Interviewer: This site on a glyoxalase from the FCB group mixes greasy and aromatic side chains with charged ones, across strands and loops. How does a binder cover the nonpolar surface without stranding a charge?

The target is: MGRVAHFEIVASDPQQAATFYNGVFGWEIRPWDGHGEYLLVLTGEDDEVPGINGAIVHRSQSPAGSVNLVDVVSLDTAMVRVAENGGTIVHTRTTVPGVGYVAYCRDPEGNAFGLIERSPTAS

The starting minibinder is: GRPVTIEDLLALAKEKRGAGSSIYRDLAVMKEAYGDDVDARFKQMVHELLSKDDEESYRRAKFHVRWMASQARGWMALHRNQ

Folding the sequences together gives this model.
Amino acid sequence: MGRVAHFEIVASDPQQAATFYNGVFGWEIRPWDGHGEYLLVLTGEDDEVPGINGAIVHRSQSPAGSVNLVDVVSLDTAMVRVAENGGTIVHTRTTVPGVGYVAYCRDPEGNAFGLIERSPTAS
Amino acid sequence: GRPVTIEDLLALAKEKRGAGSSIYRDLAVMKEAYGDDVDARFKQMVHELLSKDDEESYRRAKFHVRWMASQARGWMALHRNQ
């Protein structure tokens, strides 16, 4: 059973978005070097405070817009279950190098969400 | 030379900041989750940043290690119950 464990905020200007979220919430946001406009987002520094971390992604690299992503053991298995339960696979398997593999889905209401299979050697 | 390992990063973090530091603890979480199966560019980057003695380089290393450790904690939680 997976939880919402990652998020993507989509922006036409990722750095401007990073400035906004840092200004409002104090989030620390830094580039994931060598990976285009992919910015890593740390929403808290204290391990004792529950929360999730995520990324800011350029709009051209997001097939579904801003999403929460559910943590799964197997992307393939999860996508089958999404389809079997009336959901739609918008974009299968995208590699985020060093982080994992991502798929983008819609539920039967048309709401976008993602799936992430974490892999620290993803390539 | 040789490729950087998580053990190299643990040793360097301990030397520079001590075994009680948050960066050492976060690297230990990554090793527990993944062993040495971590992106080589990440390991090289952290090693280079920790080898410098300036505070900005340290903050960058700390950021990236913390972000990756949070992924490792999630990974372990998911797979512990599988």
């Amino acid at each position: 059973m997976g939880r919402v464990a990652h998020f993507e905020i989509v922006a036409s200007d990722p750095q401007q978005a990073a400035t906004f979220y840092n200004g409002v919430f104090g989030w620390e946001i830094r580039p994931w070097d060598g990976h285009g406009e992919y910015l890593l987002v740390l929403t808290g520094e204290d391990d004792e405070v529950p929360g999730i971390n995520g990324a800011i992604v350029h709009r051209s690299q997001s097939p579904a817009g801003s999403v929460n992503l559910v943590d799964v053991v197997s992307l393939d298995t999860a996508m089958v279950r999404v389809a079997e339960n009336g959901g739609t696979i918008v974009h299968t398997r995208t590699t985020v190098p060093g982080v994992g593999y991502v798929a983008y889905c819609r539920d039967p209401e048309g709401n976008a969400f993602g799936l992430i299979e974490r892999s620290p050697t993803a390539s | 030379g040789r490729p950087v390992t998580i053990e190299d990063l643990l040793a360097l973090a301990k030397e520079k900041r001590g075994a009680g530091s948050s960066i050492y603890r976060d690297l230990a979480v990554m090793k527990e989750a993944y062993g040495d199966d971590v992106d080589a560019r990440f390991k090289q980057m952290v090693h280079e940043l920790l080898s410098k003695d300036d505070e900005e380089s340290y903050r960058r290393a700390k950021f990236h290690v913390r972000w990756m450790a949070s992924q490792a904690r999630g990974w372990m939680a998911l797979h512990r119950n599988q």

Designer: Mostly with its fourth helix, which holds binder residues 56 to 78 of the interface. Every structure and outcome here is computed, with nothing measured. Each mutant is compared with the working design, the best so far.

Interviewer: Would you expect F63E/M68Y to loosen the binder's hold?

Designer: Yes, the predicted hold loosens greatly, and no reliable pose emerges. The binder's F63 lies against the target's E28, R30, L40 and L42, while M68 only grazes target G98. A carboxylate beside leucines and another acid is plausibly costly, though the tyrosine may contribute.

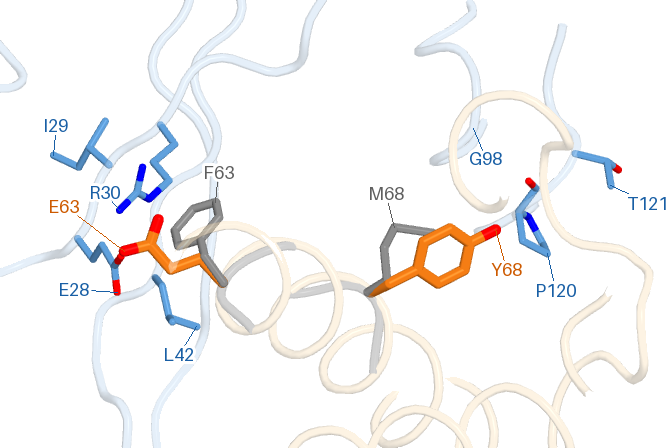
F63E/M68Y overlaid on the earlier pose near target E28, R30, L42 and G98, with old side chains gray, new ones orange and target residues blue. In every panel, a dashed line is a polar contact in that particular model; the description keeps to bonds found in a majority of the models.

Interviewer: True or false: Q71W/W75N would cost some binding.

Designer: False; predicted binding is retained. The binder's Q71 hydrogen-bonds to target R118. Tryptophan instead spreads over the target's A5, H6, V99, I116 and R118, and N75 touches R118 as W75 does. The extra contact brings no clear gain, so neither swap is kept.

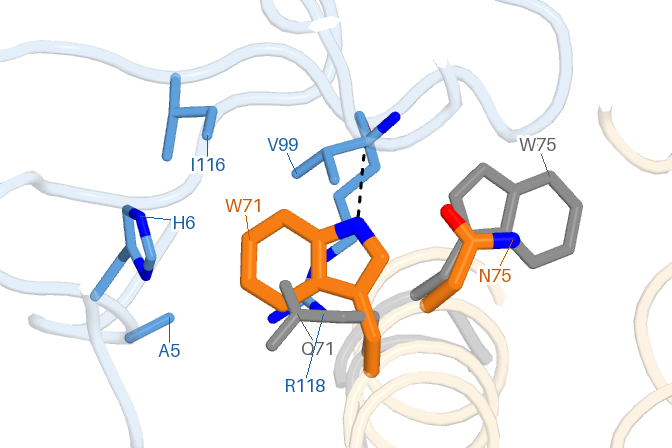
Q71W/W75N with target A5, H6, V99, I116 and R118.

Interviewer: Say we engineer in F63Q/G74R. Gain, loss or no real change?

Designer: A large predicted loss, with no dependable pose. Glutamine is neutral, so the trouble at 63 may be losing the ring, whatever the charge. However, arginine also adds bulk and positive charge where G74 skims the target's D71 and R118.

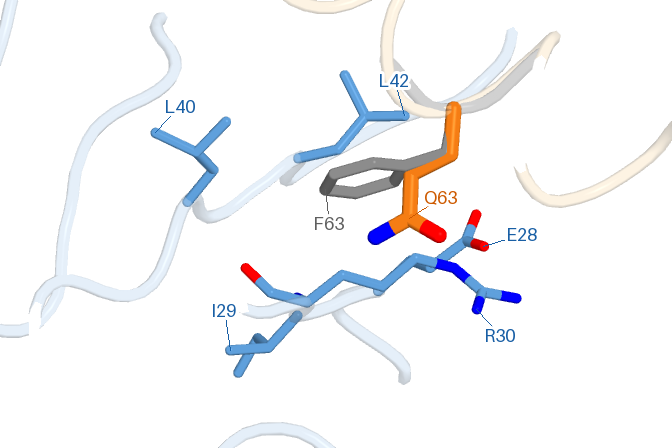
F63Q overlaid on the earlier pose beside target E28, R30, L40 and L42.

Interviewer: Is R66W/W67L an upgrade or a downgrade?

Designer: A steep predicted downgrade, leaving the pose uncertain. The binder's R66 pairs with target D47 and hydrogen-bonds to the E45 backbone. W67 sits among the target's H6, L40, L42 and V99 and bonds to the V41 and G54 backbones. Losing the charge, the broad ring or both could be responsible.

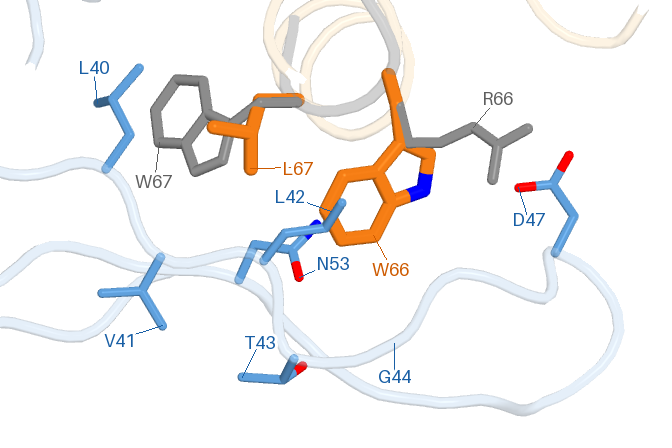
R66W/W67L overlaid on the earlier pose near target L40, V41, L42 and D47.

Interviewer: How would you characterise the impact of D37N/F63D on the bound state?

Designer: It is strongly destabilised in the prediction, with no convincing pose. The binder's loop residue D37 hardly reaches target P120 and T121, so suspicion falls on 63, where a short acid replaces the ring covering the target's leucines.

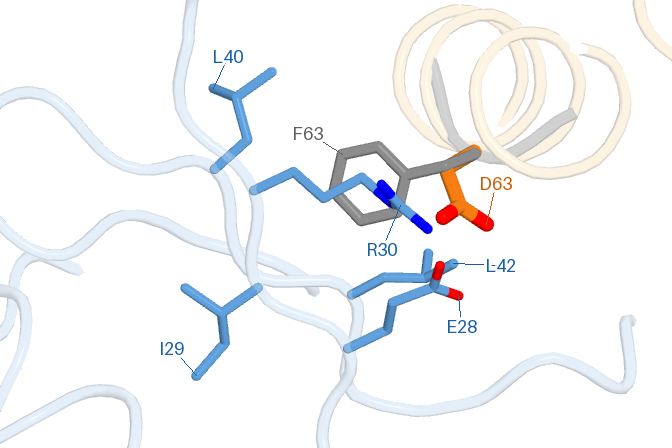
F63D overlaid on the earlier pose beside target E28, R30, L40 and L42.

Interviewer: Imagine a version differing only by R59E/R66W. How would its affinity compare?

Designer: Much lower predicted affinity. E59 removes a like-charge encounter with target R30 but scarcely touches it. W66 rests on the target's L42 and E45, without arginine's salt bridge or hydrogen bond, and the binder's W67 loses its bond to target G54. Position 66 seems to need more than bulk.

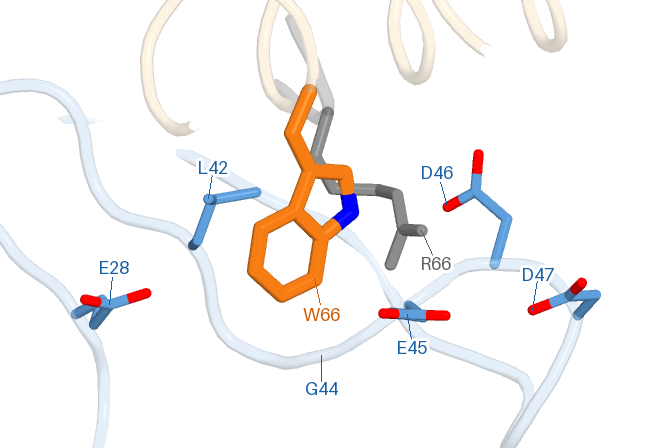
R66W with target L42, E45 and D47.

Interviewer: Would Y34R/R73S weaken the grip?

Designer: Yes, the modelled grip is far weaker. In the second helix, R34 still leans on target P120, as tyrosine does. S73 drops arginine's salt bridge to target D47 and finds no lasting partner. That is the visible loss, although the new charge at 34 may also hurt.

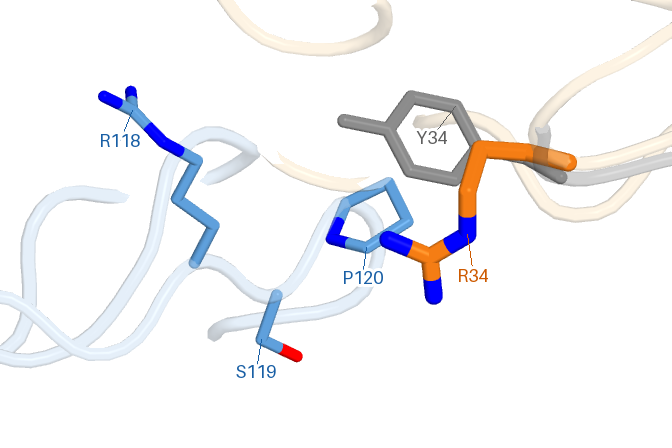
Y34R with target R118, S119 and P120.

Interviewer: True or false: Y34S/Q71N would give up some binding.

Designer: False; computed binding stays about level. Serine nearly lets go of target P120. N71 keeps the bond to target R118 and adds one to the V99 backbone, while the binder's M68 settles against target W32 and V99. Either the tyrosine is dispensable or these gains offset it. The working design stays.

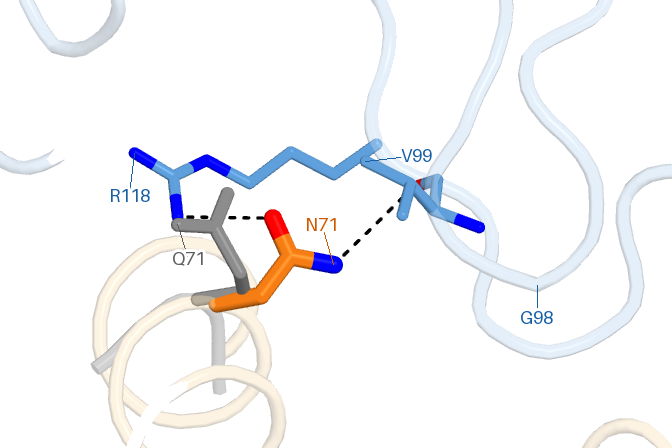
Q71N with target G98, V99 and R118.

Interviewer: Gain, loss or no real change for R66T/L78Y?

Designer: A predicted loss. Threonine still meets target L42 but gives up the links to E45 and D47. Y78 keeps leucine's contact with target V72 and V73, trading D71 for M1. The result again suggests that arginine's polar reach matters at 66, without isolating it.

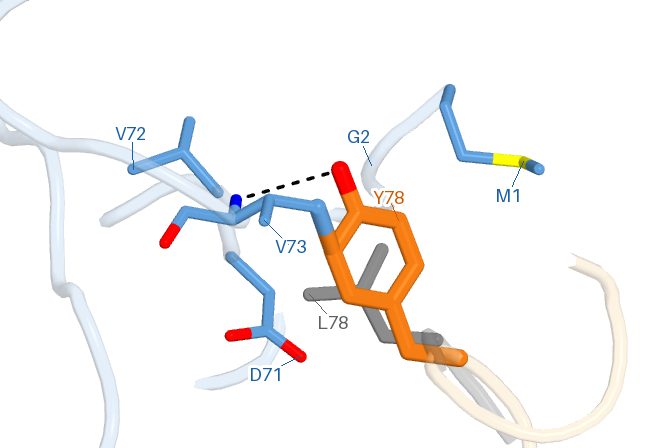
L78Y with target M1, D71, V72 and V73.

Interviewer: Upgrade or downgrade for R59Y/R73Q?

Designer: A severe predicted downgrade, with no trustworthy pose. Tyrosine would relieve the repulsion from target R30, but glutamine cannot form R73's salt bridge with target D47. Both mutants lacking R73 fare badly, which points to that charge pair.

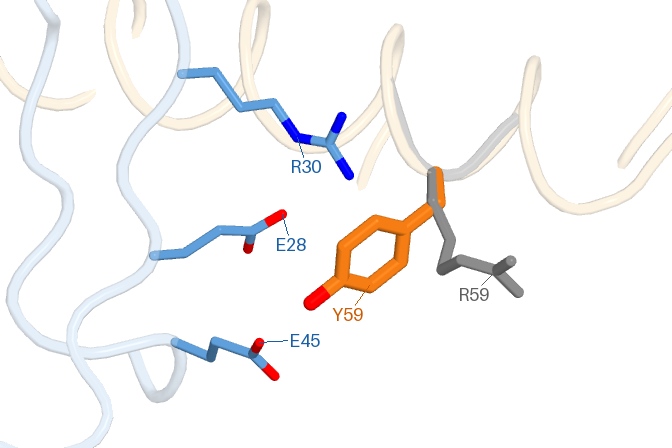
R59Y overlaid on the earlier pose near target E28, R30 and E45.

Interviewer: What does Y34L/W67V do to the bound state?

Designer: It is predicted to be heavily destabilised, and the pose is unresolved. Leucine replaces the ring on target P120, but an earlier mutant tolerates serine there. Valine is the likelier problem, being probably too small for the space among the target's H6, L40, L42 and V99.

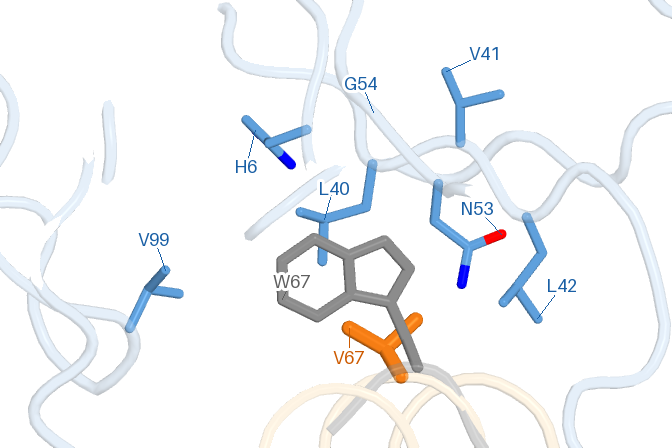
W67V with target H6, L40, L42 and V99.

Interviewer: How would affinity compare with H64F/W67Y?

Designer: Higher predicted affinity. F64 gives up histidine's bond to the target's P31 backbone, keeps W32 and adds R30 and L40. Y67 loses tryptophan's backbone bonds but hydrogen-bonds to target H6 and stays against L40, L42 and V99. The binder's M68 also reaches target W32 and V99, and S70 bonds to target D46. Fuller nonpolar coverage may explain the gain, though neither swap can take sole credit. Both enter the working design.

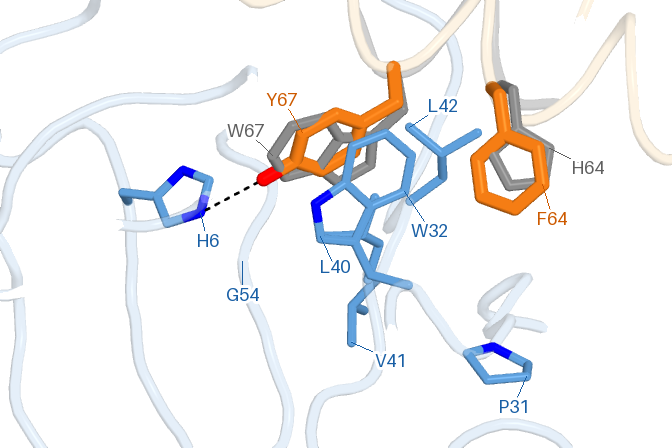
H64F/W67Y with target H6, P31, W32, L40 and L42.

Interviewer: Would you expect D39L/Y67F to loosen the hold?

Designer: No, the predicted hold tightens. In the binder's loop, L39 keeps aspartate's contact with target G98 and its backbone bond to P120, adding P97 and T121. F67 loses the bond to target H6 but adds V41 and N53 to its packing. Both swaps remove polar groups that may be costly to bury, and both are carried forward.

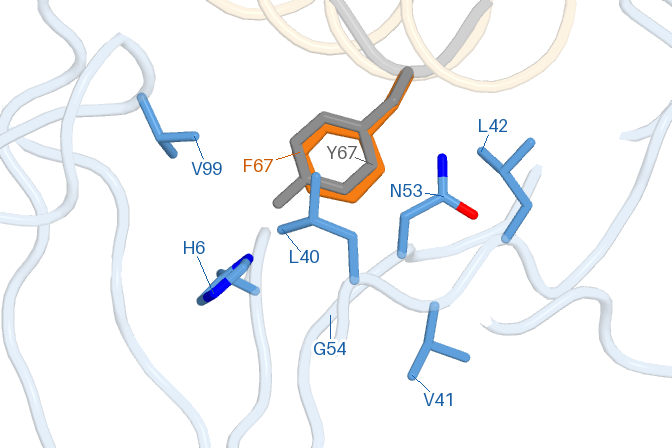
Y67F with target H6, L40, V41, L42, N53 and V99.

Interviewer: True or false: F63K/M68G would cost binding.

Designer: True; much of the predicted binding is lost, along with any clear pose. Lysine puts a positive charge near target R30 and removes the ring from L40 and L42. Glycine abandons methionine's contacts with target W32, G98 and V99, and may weaken the helix.

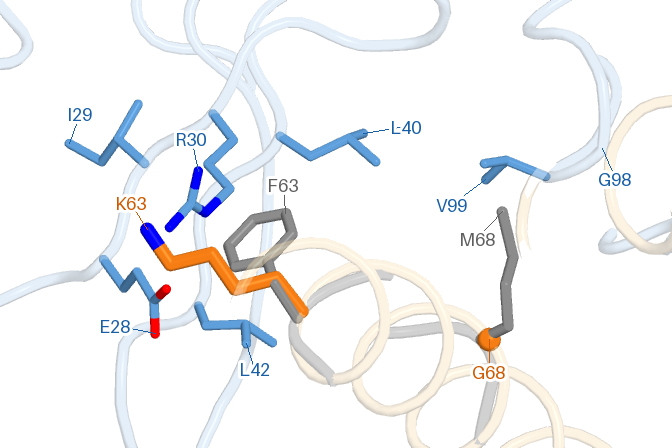
F63K/M68G overlaid on the earlier pose near target R30, L40, L42 and V99.

Interviewer: Say we introduce Q71N/G74I. Gain, loss or no real change?

Designer: No real predicted change. N71 preserves the bond to target R118, and I74 presses on target D71, which glycine only brushes. Meanwhile the binder's L78 slips off target V72 and V73, perhaps cancelling any benefit. Neither swap is adopted.

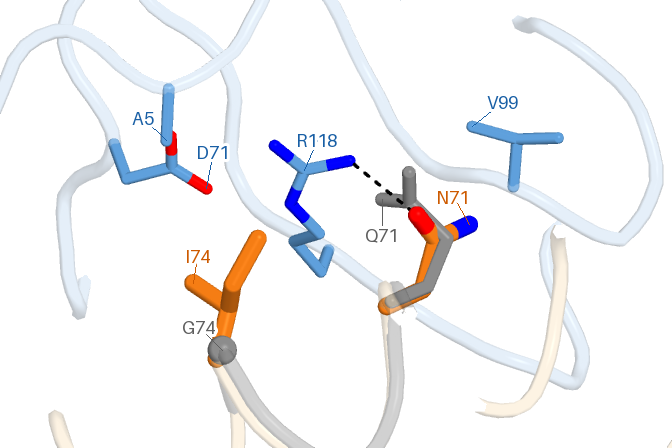
Q71N/G74I with target A5, D71, V99 and R118.

Interviewer: Is Y34V/E56Q an upgrade or a downgrade?

Designer: A major predicted downgrade. Valine maintains the contact with target P120, whereas Q56 loses glutamate's salt bridge to target R30. With the binder's R59 and R60 also near R30 in the working design, that acid may supply an important countercharge.

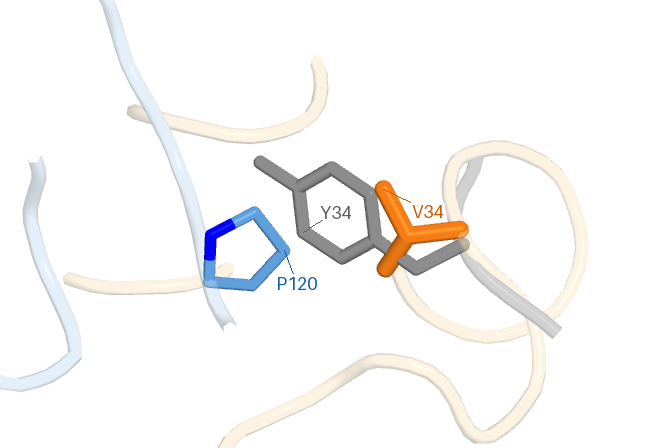
Y34V with target P120.

Interviewer: How does F64D/Q71E affect the bound state?

Designer: It is sharply destabilised in the model. D64 keeps target W32 but loses R30 and L40, and the binder's F67 leaves target V41. E71 turns a hydrogen bond with target R118 into a salt bridge, which does not rescue the pair. An acid replacing the ring in a greasy patch is the likelier cause.

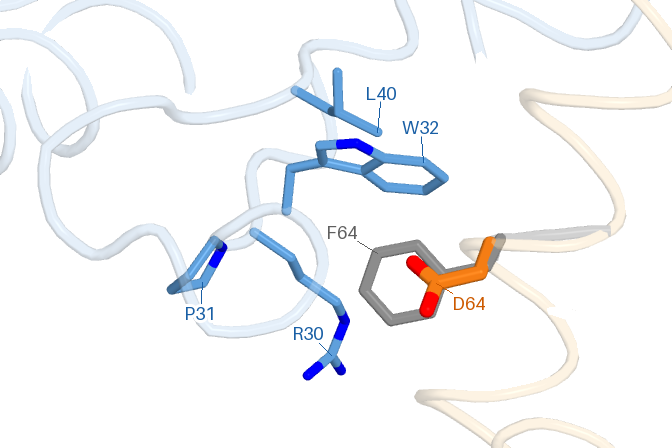
F64D with target R30, P31, W32 and L40.

Interviewer: Which design comes out best overall?

Designer: The one carrying D39L/H64F/W67F, predicted to bind far better than the start, with a confidently modelled interface.

Its sequence is: GRPVTIEDLLALAKEKRGAGSSIYRDLAVMKEAYGDDVLARFKQMVHELLSKDDEESYRRAKFFVRFMASQARGWMALHRNQ

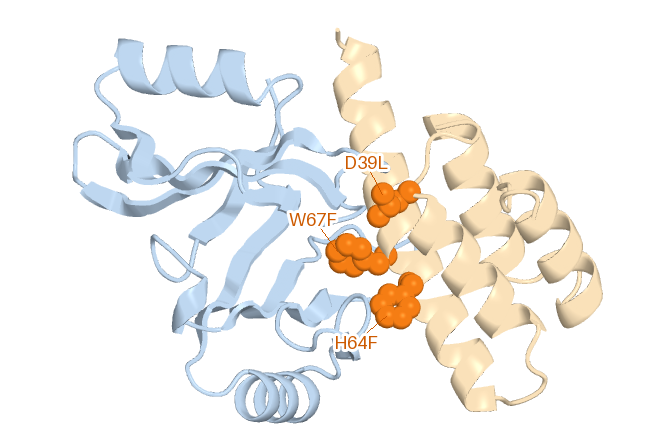
The final complex, with the target pale blue, the binder pale orange and side chains that differ from the start as orange spheres.

Interviewer: What does this target want from a binder?

Designer: The predictions favor an aromatic cluster at binder positions 63, 64 and 67, phenylalanines in the best design, covering the target's W32, L40, L42 and V99. M68 supports it, and leucine at 39 meets the target's loops near P97 and T121.

Around that core they favor complementary charges: binder E56 facing target R30, and binder R66 and R73 facing the acidic loop containing E45 and D47. Position 71 accepts an amide or tryptophan beside target R118, but extra contact there brings no evident gain.

Since all swaps come in pairs, these individual roles are inferred. The predictions argue against polar or charged residues at 63, an acid at 64, smaller aliphatic side chains at 67, and removing the charges at 56, 66 or 73.